A surface that mixes charged side chains with greasy ones poses a chemical problem: a binder must cover the hydrophobic parts while compensating any charge it strips of water. Here that surface belonged to an Amycolatopsis protein of the polyketide cyclase/dehydrase and lipid transport family, and the binder was a nanobody. All structures and outcomes were computed, so they are predictions of binding and not measurements.

Target sequence: MLRQGVTRSIGIAARPADVVAFVADPETMPRYAPEFAKSVTPSGAAWVAETSRGTLQVSPVVAAAAGTVDFHLTAADGSVTVAHTRTFANGDGAEFVFTLLLPESAAADVLADQGRVLEVELARLKELLETS

Starting nanobody: QVQLVESGGGLVQAGGSLRLSCAASGITDRIIDMGWYRQAPGKERELVAGITRAGGTTYYADSVKGRFTISRDNAKNTVYLQMNSLKPEDTAVYYCAAFTAKSITTGYWGQGTQVTVSS

In silico complex, binder last:
């Protein structure tokens, strides 16, 4: 079954490599997505996040040369959701793209809400990464 | 040398208030954001609140929204945390952190100040 994609992007006046490096560290999540991620701490080869959706294992898959950081989020029941991100050059700065894949059954208002939340999160990320 | 010094912790009854302060010194590069984190015994350090330098944008953990307010005094290089309607579950060591252009993920951290809320 196809899932329903929710994608937002934002221009950030920072080097693409700096955006990737920041996002690749899961411990930064509470600084731009605090409503979701309350804490993120190392646990073996992964991280454990205390979130609005409960305890999740966070396993980032980073391909820095391609500008991708994909977060594999494993719930207590073993189900896995992947949050996909890509950063690429935009003039002197970067374009950051974030995609979530929601269940086919998700209602239109749920998708719209998720898009609005993502816009807020990306705006915080932009402010953190732009100098001054 | 970078130093972050927290103050204002103490013992308070549930429903009470405290105001924490964090004075930063020795930071030579641009501050991006500063914030407060807390750690209760046997638990992981968690975000409480933060504030950005550029826009003054605040962010809060859901558990403290509406009760805690972060602010800063640019002239003193200081951030404050006003904690109202305190609950026993707010009991923790509160740490100040500063994230800078050269240390944007690791940051600089204070030694912490104890807050104890009695029922």
């Amino acid at each position: 079954m196809l899932r329903q994609g929710v994608t937002r992007s934002i221009g950030i006046a920072a080097r693409p490599a700096d955006v990737v490096a920041f996002v690749a560290d899961p411990e930064t999540m509470p600084r731009y997505a605090p409503e979701f991620a309350k804490s993120v701490t190392p646990s073996g080869a992964a991280w454990v996040a205390e979130t609005s959706r409960g305890t999740l294992q966070v396993s980032p898959v980073v391909a820095a040369a391609a500008g991708t950081v994909d977060f594999h989020l494993t719930a207590a029941d073993g189900s896995v959701t992947v949050a996909h991100t890509r950063t690429f050059a935009n003039g002197d700065g970067a374009e950051f793209v974030f995609t979530l894949l929601l269940p086919e059954s998700a209602a239109a208002d749920v998708l719209a809400d998720q898009g609005r939340v993502l816009e807020v999160e990306l705006a915080r990320l932009k402010e953190l990464l732009e100098t001054s | 040398q970078v130093q972050l010094v927290e103050s204002g912790g103490g013992l308070v009854q549930a429903g009470g208030s405290l105001r924490l302060s964090c004075a930063a010194s020795g930071i030579t590069d641009r501050i991006i954001d500063m914030g407060w984190y807390r750690q209760a015994p046997g638990k992981e350090r968690e975000l409480v609140a933060g504030i950005t330098r550029a826009g003054g944008t605040t962010y809060y953990a859901d558990s403290v929204k509406g009760r805690f307010t972060i602010s800063r005094d640019n002239a003193k290089n200081t951030v404050y945390l006003q904690m109202n309607s305190l609950k026993p579950e707010d009991t923790a060591v509160y740490y100040c952190a500063a994230f800078t252009a050269k240390s944007i993920t690791t940051g600089y951290w204070g030694q912490g100040t104890q807050v104890t809320v009695s029922s």

Residues are numbered sequentially along each chain, without an antibody numbering scheme. Every swap was made in the nanobody, and each variant was built on and compared with the incumbent, the best design up to that point.

## Variant 1: position 53

Leucine in place of Arg53 ranked worse. Neither side chain at this CDR2 position kept a steady contact with the target, so the contacts did not explain the loss.

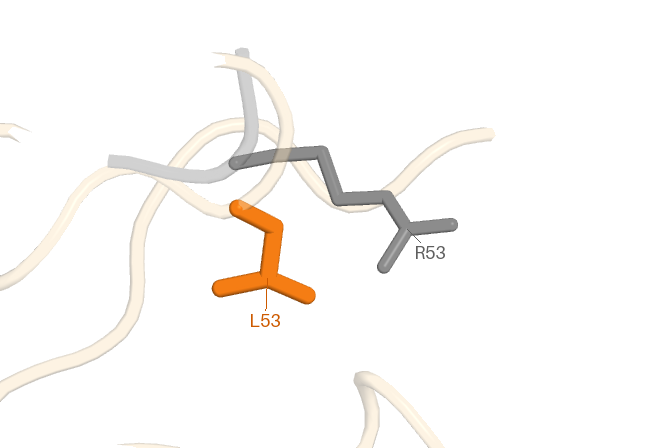
Leucine in place of Arg53, with no target residue near enough to draw; close-ups show old side chains in gray, new ones in orange and target residues in blue. Throughout, dashed lines are the polar contacts of just the one model drawn; the description keeps to bonds found in a majority of the models.

## Variant 2: position 59

Serine in place of Tyr59 was strongly disfavored by the calculation. The CDR2 tyrosine had rested against the target's Arg31, and without it no reliable pose emerged. An aromatic ring offers arginine a broad surface that serine probably could not replace.

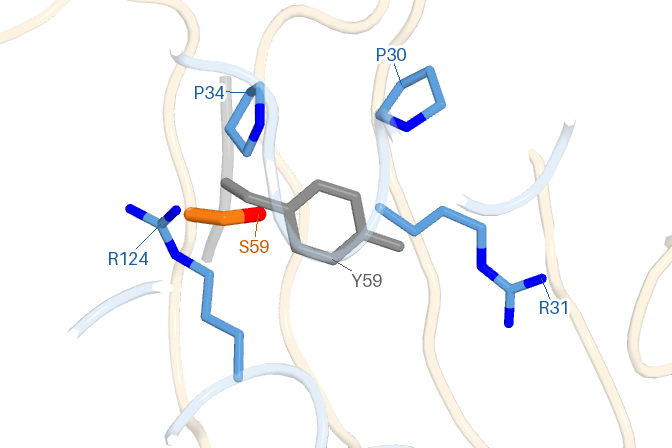
Serine in place of Tyr59, near target Pro30, Arg31 and Pro34.

## Variant 3: positions 30 and 99

With serine in place of Arg30 and tyrosine in place of Phe99, the predicted effect was strongly negative. In CDR1, serine lost the arginine's marginal contact with target Thr131 and Ser132. In CDR3, tyrosine still lay against target Arg31. Its added hydroxyl may have fitted poorly, but either swap could have been responsible.

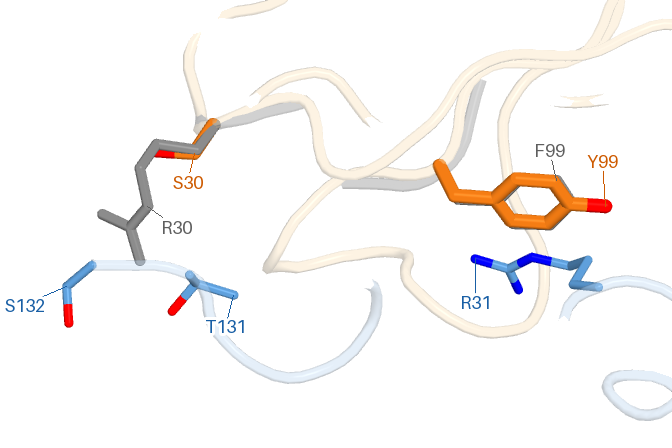
Serine in place of Arg30 and tyrosine in place of Phe99, with target Arg31, Thr131 and Ser132.

## Variant 4: positions 53 and 55

Lysine in place of Arg53, together with alanine in place of Gly55, ranked far worse. In CDR2, Arg53 had had no steady partner, while the backbone of Gly55 had hydrogen-bonded to target Glu127. The variant could not be placed with confidence, and the cause remained unclear.

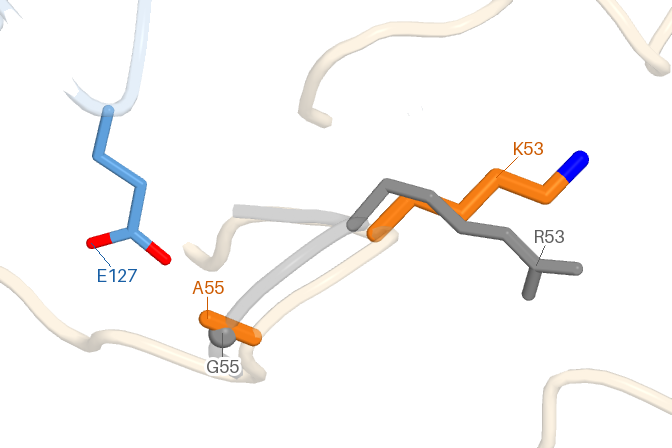
Lysine in place of Arg53 and alanine in place of Gly55, overlaid on the earlier pose beside target Glu127.

## Variant 5: positions 33 and 59

The calculation heavily disfavored serine in place of Asp33 combined with asparagine in place of Tyr59. Asp33, in CDR1, had formed a salt bridge with target Arg31 and touched target Leu128. The swaps removed both a countercharge and a ring from that arginine, which plausibly explained why no dependable pose remained.

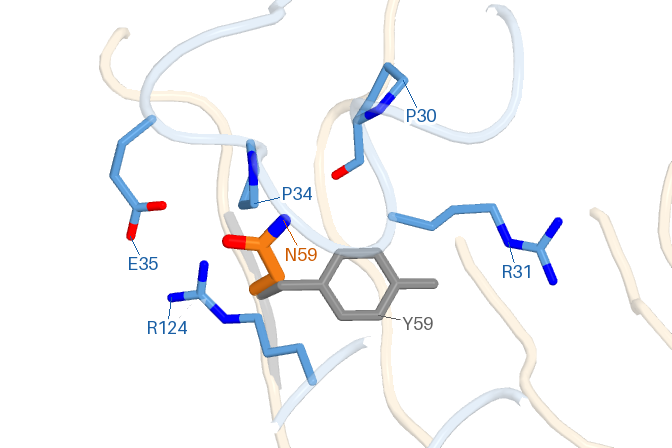
Asparagine in place of Tyr59, overlaid on the earlier pose near target Pro30, Arg31 and Pro34.

## Variant 6: positions 104 and 105

Threonine in place of Ile104 and glycine in place of Thr105 had a large negative predicted effect. Both original CDR3 residues had leaned on target Phe22. Ile104 had also made a backbone hydrogen bond to target Arg31, and Thr105 had touched target Asp25 and Thr28. The pose became uncertain, perhaps because too much nonpolar surface disappeared at once.

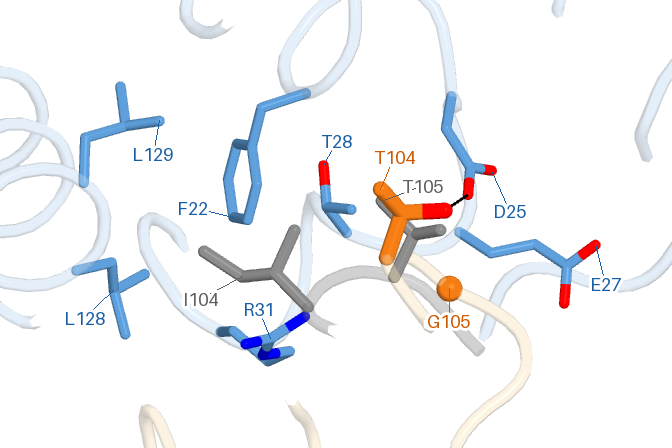
Threonine in place of Ile104 and glycine in place of Thr105, near target Phe22, Asp25, Thr28 and Arg31.

## Variant 7: position 99

Glutamate in place of Phe99 ranked far worse. An acid might seem a natural partner for target Arg31, yet no convincing pose formed. That arginine already had a countercharge in the binder's Asp33, and probably gained more from the ring.

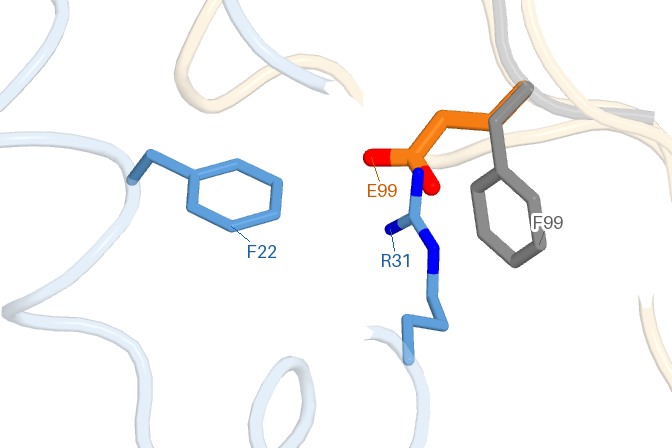
Glutamate in place of Phe99, overlaid on the earlier pose with target Phe22 and Arg31.

## Variant 8: positions 99 and 105

Tyrosine in place of Phe99, paired with valine in place of Thr105, was strongly disfavored. Tyrosine again contacted target Arg31, while valine kept target Asp25 and Thr28 but lost Phe22. Two poor results now shared Tyr99, casting suspicion on its hydroxyl, although it was never tested alone.

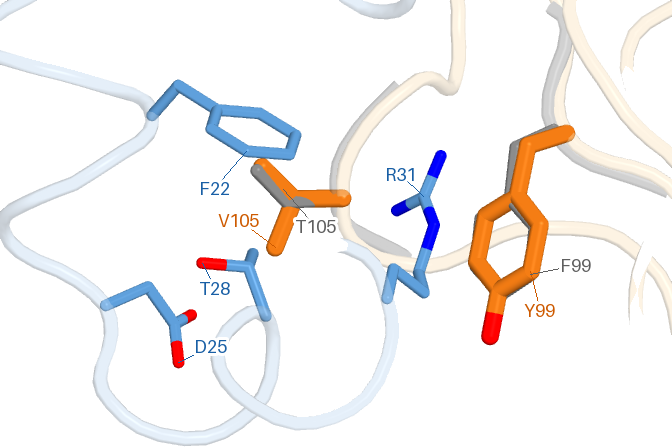
Tyrosine in place of Phe99 and valine in place of Thr105, with target Phe22, Asp25, Thr28 and Arg31.

## Variant 9: position 106

For lysine in place of Thr106, the predicted effect was strongly positive. The CDR3 threonine had made no steady contact, whereas lysine formed a salt bridge with target Asp25. Its length and charge apparently recruited an acidic patch beyond threonine's reach. This variant became the incumbent.

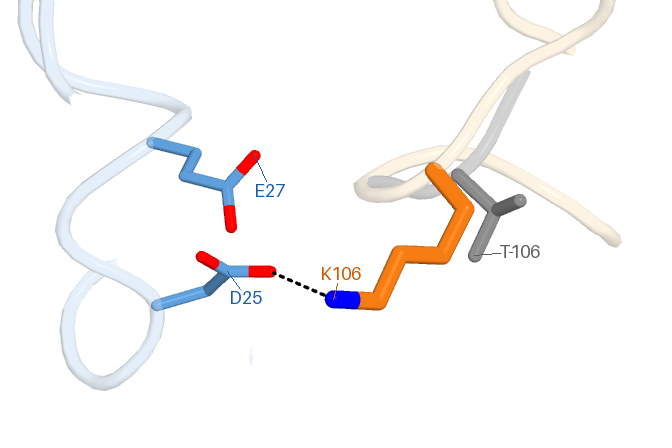
Lysine in place of Thr106, near target Asp25 and Glu27.

## Variant 10: positions 55 and 105

Arginine in place of Gly55, with glycine in place of Thr105, ranked better. Arg55 lay against target Glu127, replacing the glycine's backbone hydrogen bond. Gly105 gave up threonine's packing but hydrogen-bonded to target Asp25 through its backbone.

Nearby, the binder's Thr57 gained packing against target Glu127 and its Ile104 against target Asp25, while Lys106 exchanged that aspartate for target Glu27. CDR3 may have settled more closely, but neither swap could be credited alone. Both passed into the new incumbent.

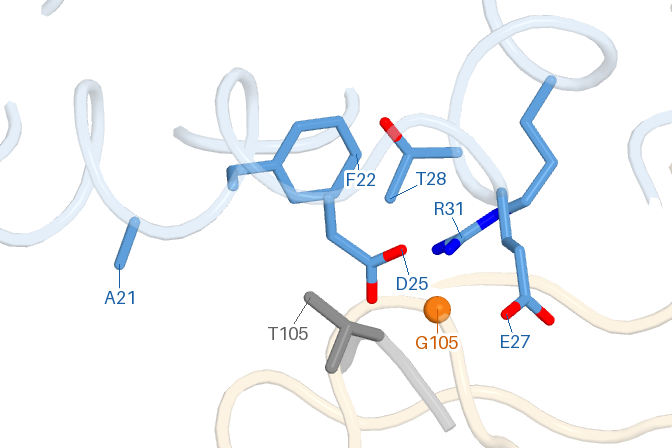
Glycine in place of Thr105, near target Phe22, Asp25, Glu27 and Thr28.

## Variant 11: position 59

Proline in place of Tyr59 ranked far below the incumbent and gave no trustworthy pose. Like serine, it removed the aromatic face from target Arg31, and it may also have distorted the backbone.

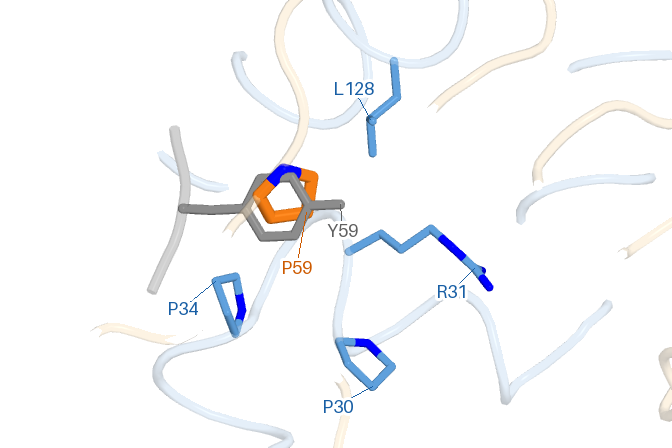
Proline in place of Tyr59, with target Pro30, Arg31, Pro34 and Leu128.

## Variant 12: positions 32 and 55

Leucine in place of Ile32, with glycine in place of Arg55, was heavily disfavored. The CDR1 isoleucine had sat against target Leu128 and Thr131, but leucine only grazed target Phe22, Arg31 and Leu128. Gly55 recovered its backbone bond to target Glu127.

The binder's Thr52 gained contact with target Leu128, but its Arg30 lost a hydrogen bond to the backbone of target Thr131, and its Asp62 left target Glu35. Looser CDR1 packing was a plausible cause, though the reversion at 55 may have contributed.

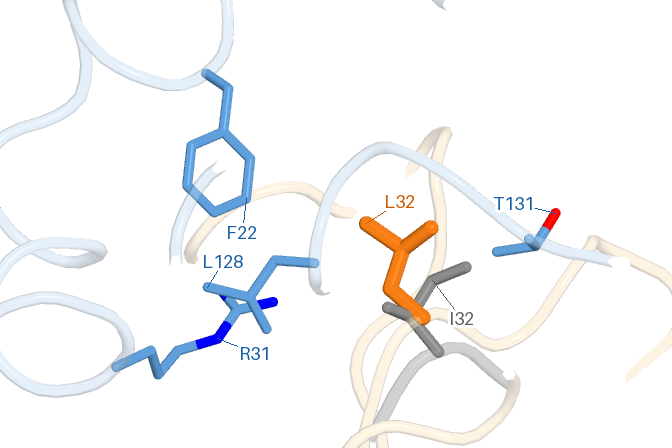
Leucine in place of Ile32, near target Phe22, Arg31, Leu128 and Thr131.

## Variant 13: position 106

The predicted effect of proline in place of Lys106 was sharply negative. It removed the charge that had paired with target Glu27, and the pose became unreliable. This supported a role for the salt bridge, although proline also constrains a loop.

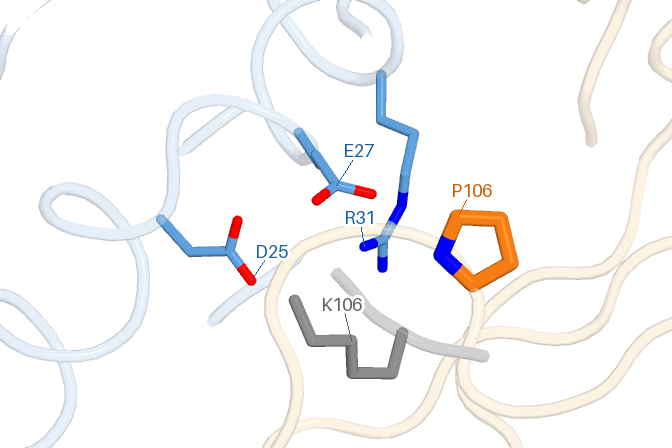
Proline in place of Lys106, overlaid on the earlier pose near target Asp25, Glu27 and Arg31.

## Variant 14: positions 33 and 104

Asparagine in place of Asp33 and leucine in place of Ile104 together ranked far worse, with no secure pose. Asparagine lacked the charge for a salt bridge with target Arg31. Leucine moved the branch point of a side chain that had fitted against target Ala21, Phe22 and Asp25. Either seemingly mild swap could have done the damage.

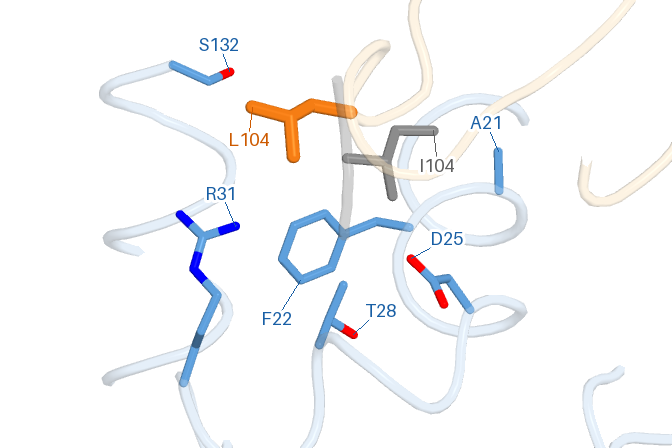
Leucine in place of Ile104, near target Ala21, Phe22, Asp25 and Arg31.

## Variant 15: position 33

The calculation strongly disfavored glutamate in place of Asp33. The charge was preserved, yet the pose could not be modelled confidently. The extra methylene presumably made the acid too long to pair with target Arg31 while fitting beside Leu128.

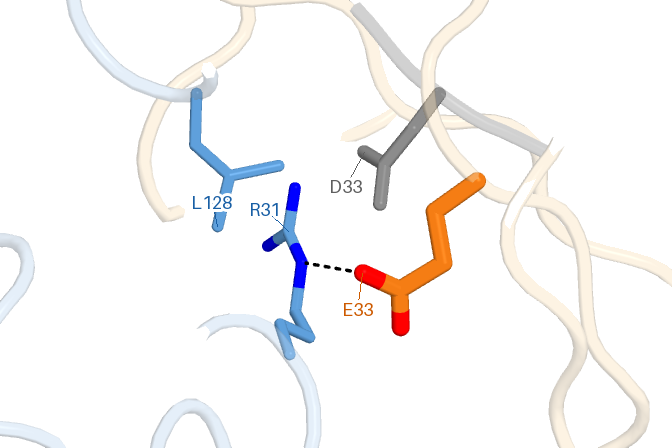
Glutamate in place of Asp33, with target Arg31 and Leu128.

## Variant 16: position 32

Proline in place of Ile32 had a large negative predicted effect and left the pose unresolved. It probably could not reproduce isoleucine's packing against target Leu128 and Thr131, and may have displaced the binder's neighboring Asp33.

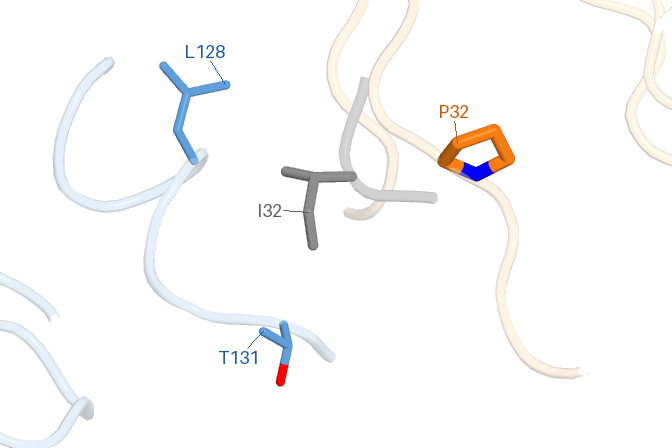
Proline in place of Ile32, overlaid on the earlier pose beside target Leu128 and Thr131.

## Variant 17: positions 30 and 59

Isoleucine in place of Arg30, combined with arginine in place of Tyr59, ranked far worse. Arg30 had touched target Thr131 and hydrogen-bonded to its backbone, a bond that isoleucine's side chain cannot make. Arg59 put a like charge where a ring had met target Arg31. Either could explain the lack of a credible pose.

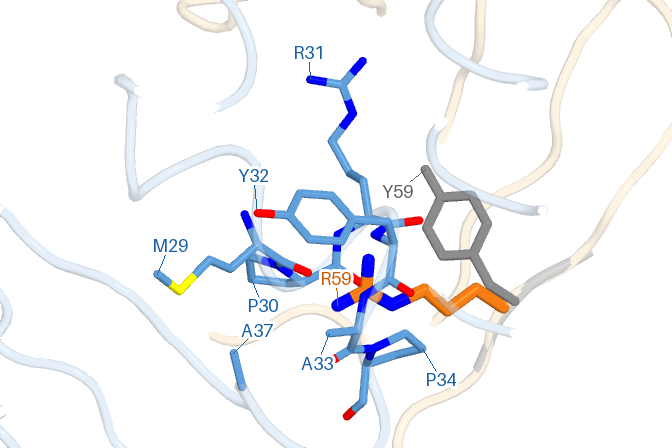
Arginine in place of Tyr59, overlaid on the earlier pose near target Pro30, Arg31 and Pro34.

## Variant 18: position 32

Tryptophan in place of Ile32 left the ranking essentially unchanged. The larger ring kept target Thr131 and traded Leu128 for Phe22 and Leu129. The binder's Ala54 reached target Thr131, and its Arg55 formed a salt bridge with target Glu130. Its Thr52 gained target Leu128 but lost a hydrogen bond to Glu127. Gains and losses apparently balanced, and the incumbent stayed.

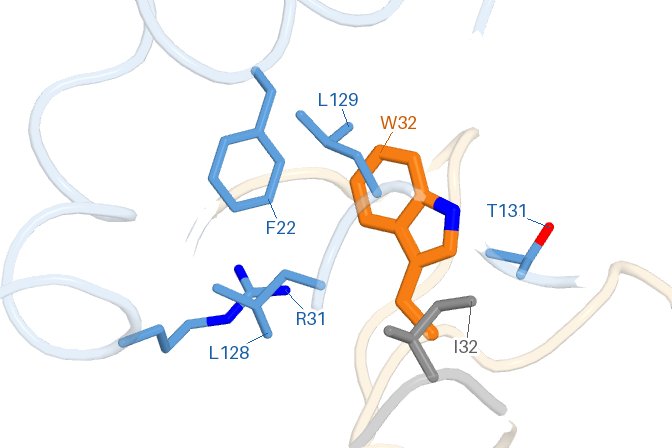
Tryptophan in place of Ile32, with target Phe22, Leu128, Leu129 and Thr131.

## What the target asked of a binder

The best design was variant 10, carrying Arg55, Gly105 and Lys106. It ranked far better than the starting nanobody, and its interface was predicted with confidence.

Final nanobody: QVQLVESGGGLVQAGGSLRLSCAASGITDRIIDMGWYRQAPGKERELVAGITRARGTTYYADSVKGRFTISRDNAKNTVYLQMNSLKPEDTAVYYCAAFTAKSIGKGYWGQGTQVTVSS

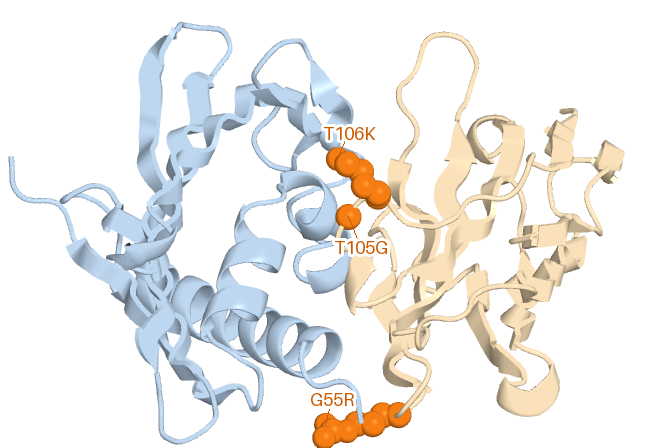
The final complex, with the target pale blue, the binder pale orange and side chains that differ from the start as orange spheres.

The predictions favored surrounding target Arg31 with a short acid at binder position 33 and aromatic rings at 59 and 99, specifically aspartate, tyrosine and phenylalanine. They also favored lysine at 106, facing target Asp25 and Glu27, and the combination of Arg55 with Gly105.

Hydrophobic contact came from the binder's Ile104 against target Phe22 and its Ile32 against target Leu128, with tryptophan an equally ranked alternative at 32. The binder's Thr52 and Thr57 hydrogen-bonded to target Glu127, and framework residues Glu44, Leu47 and Lys65 met target Thr41, Lys38 and Glu35 respectively, but none of these five was varied.

The calculations argued against lengthening Asp33, removing either ring, putting proline at 32, 59 or 106, and putting leucine at 53. Neutralizing Asp33, replacing Arg30 or Ile104, and using Tyr99 or Leu32 were also disfavored, though only in combination with other swaps.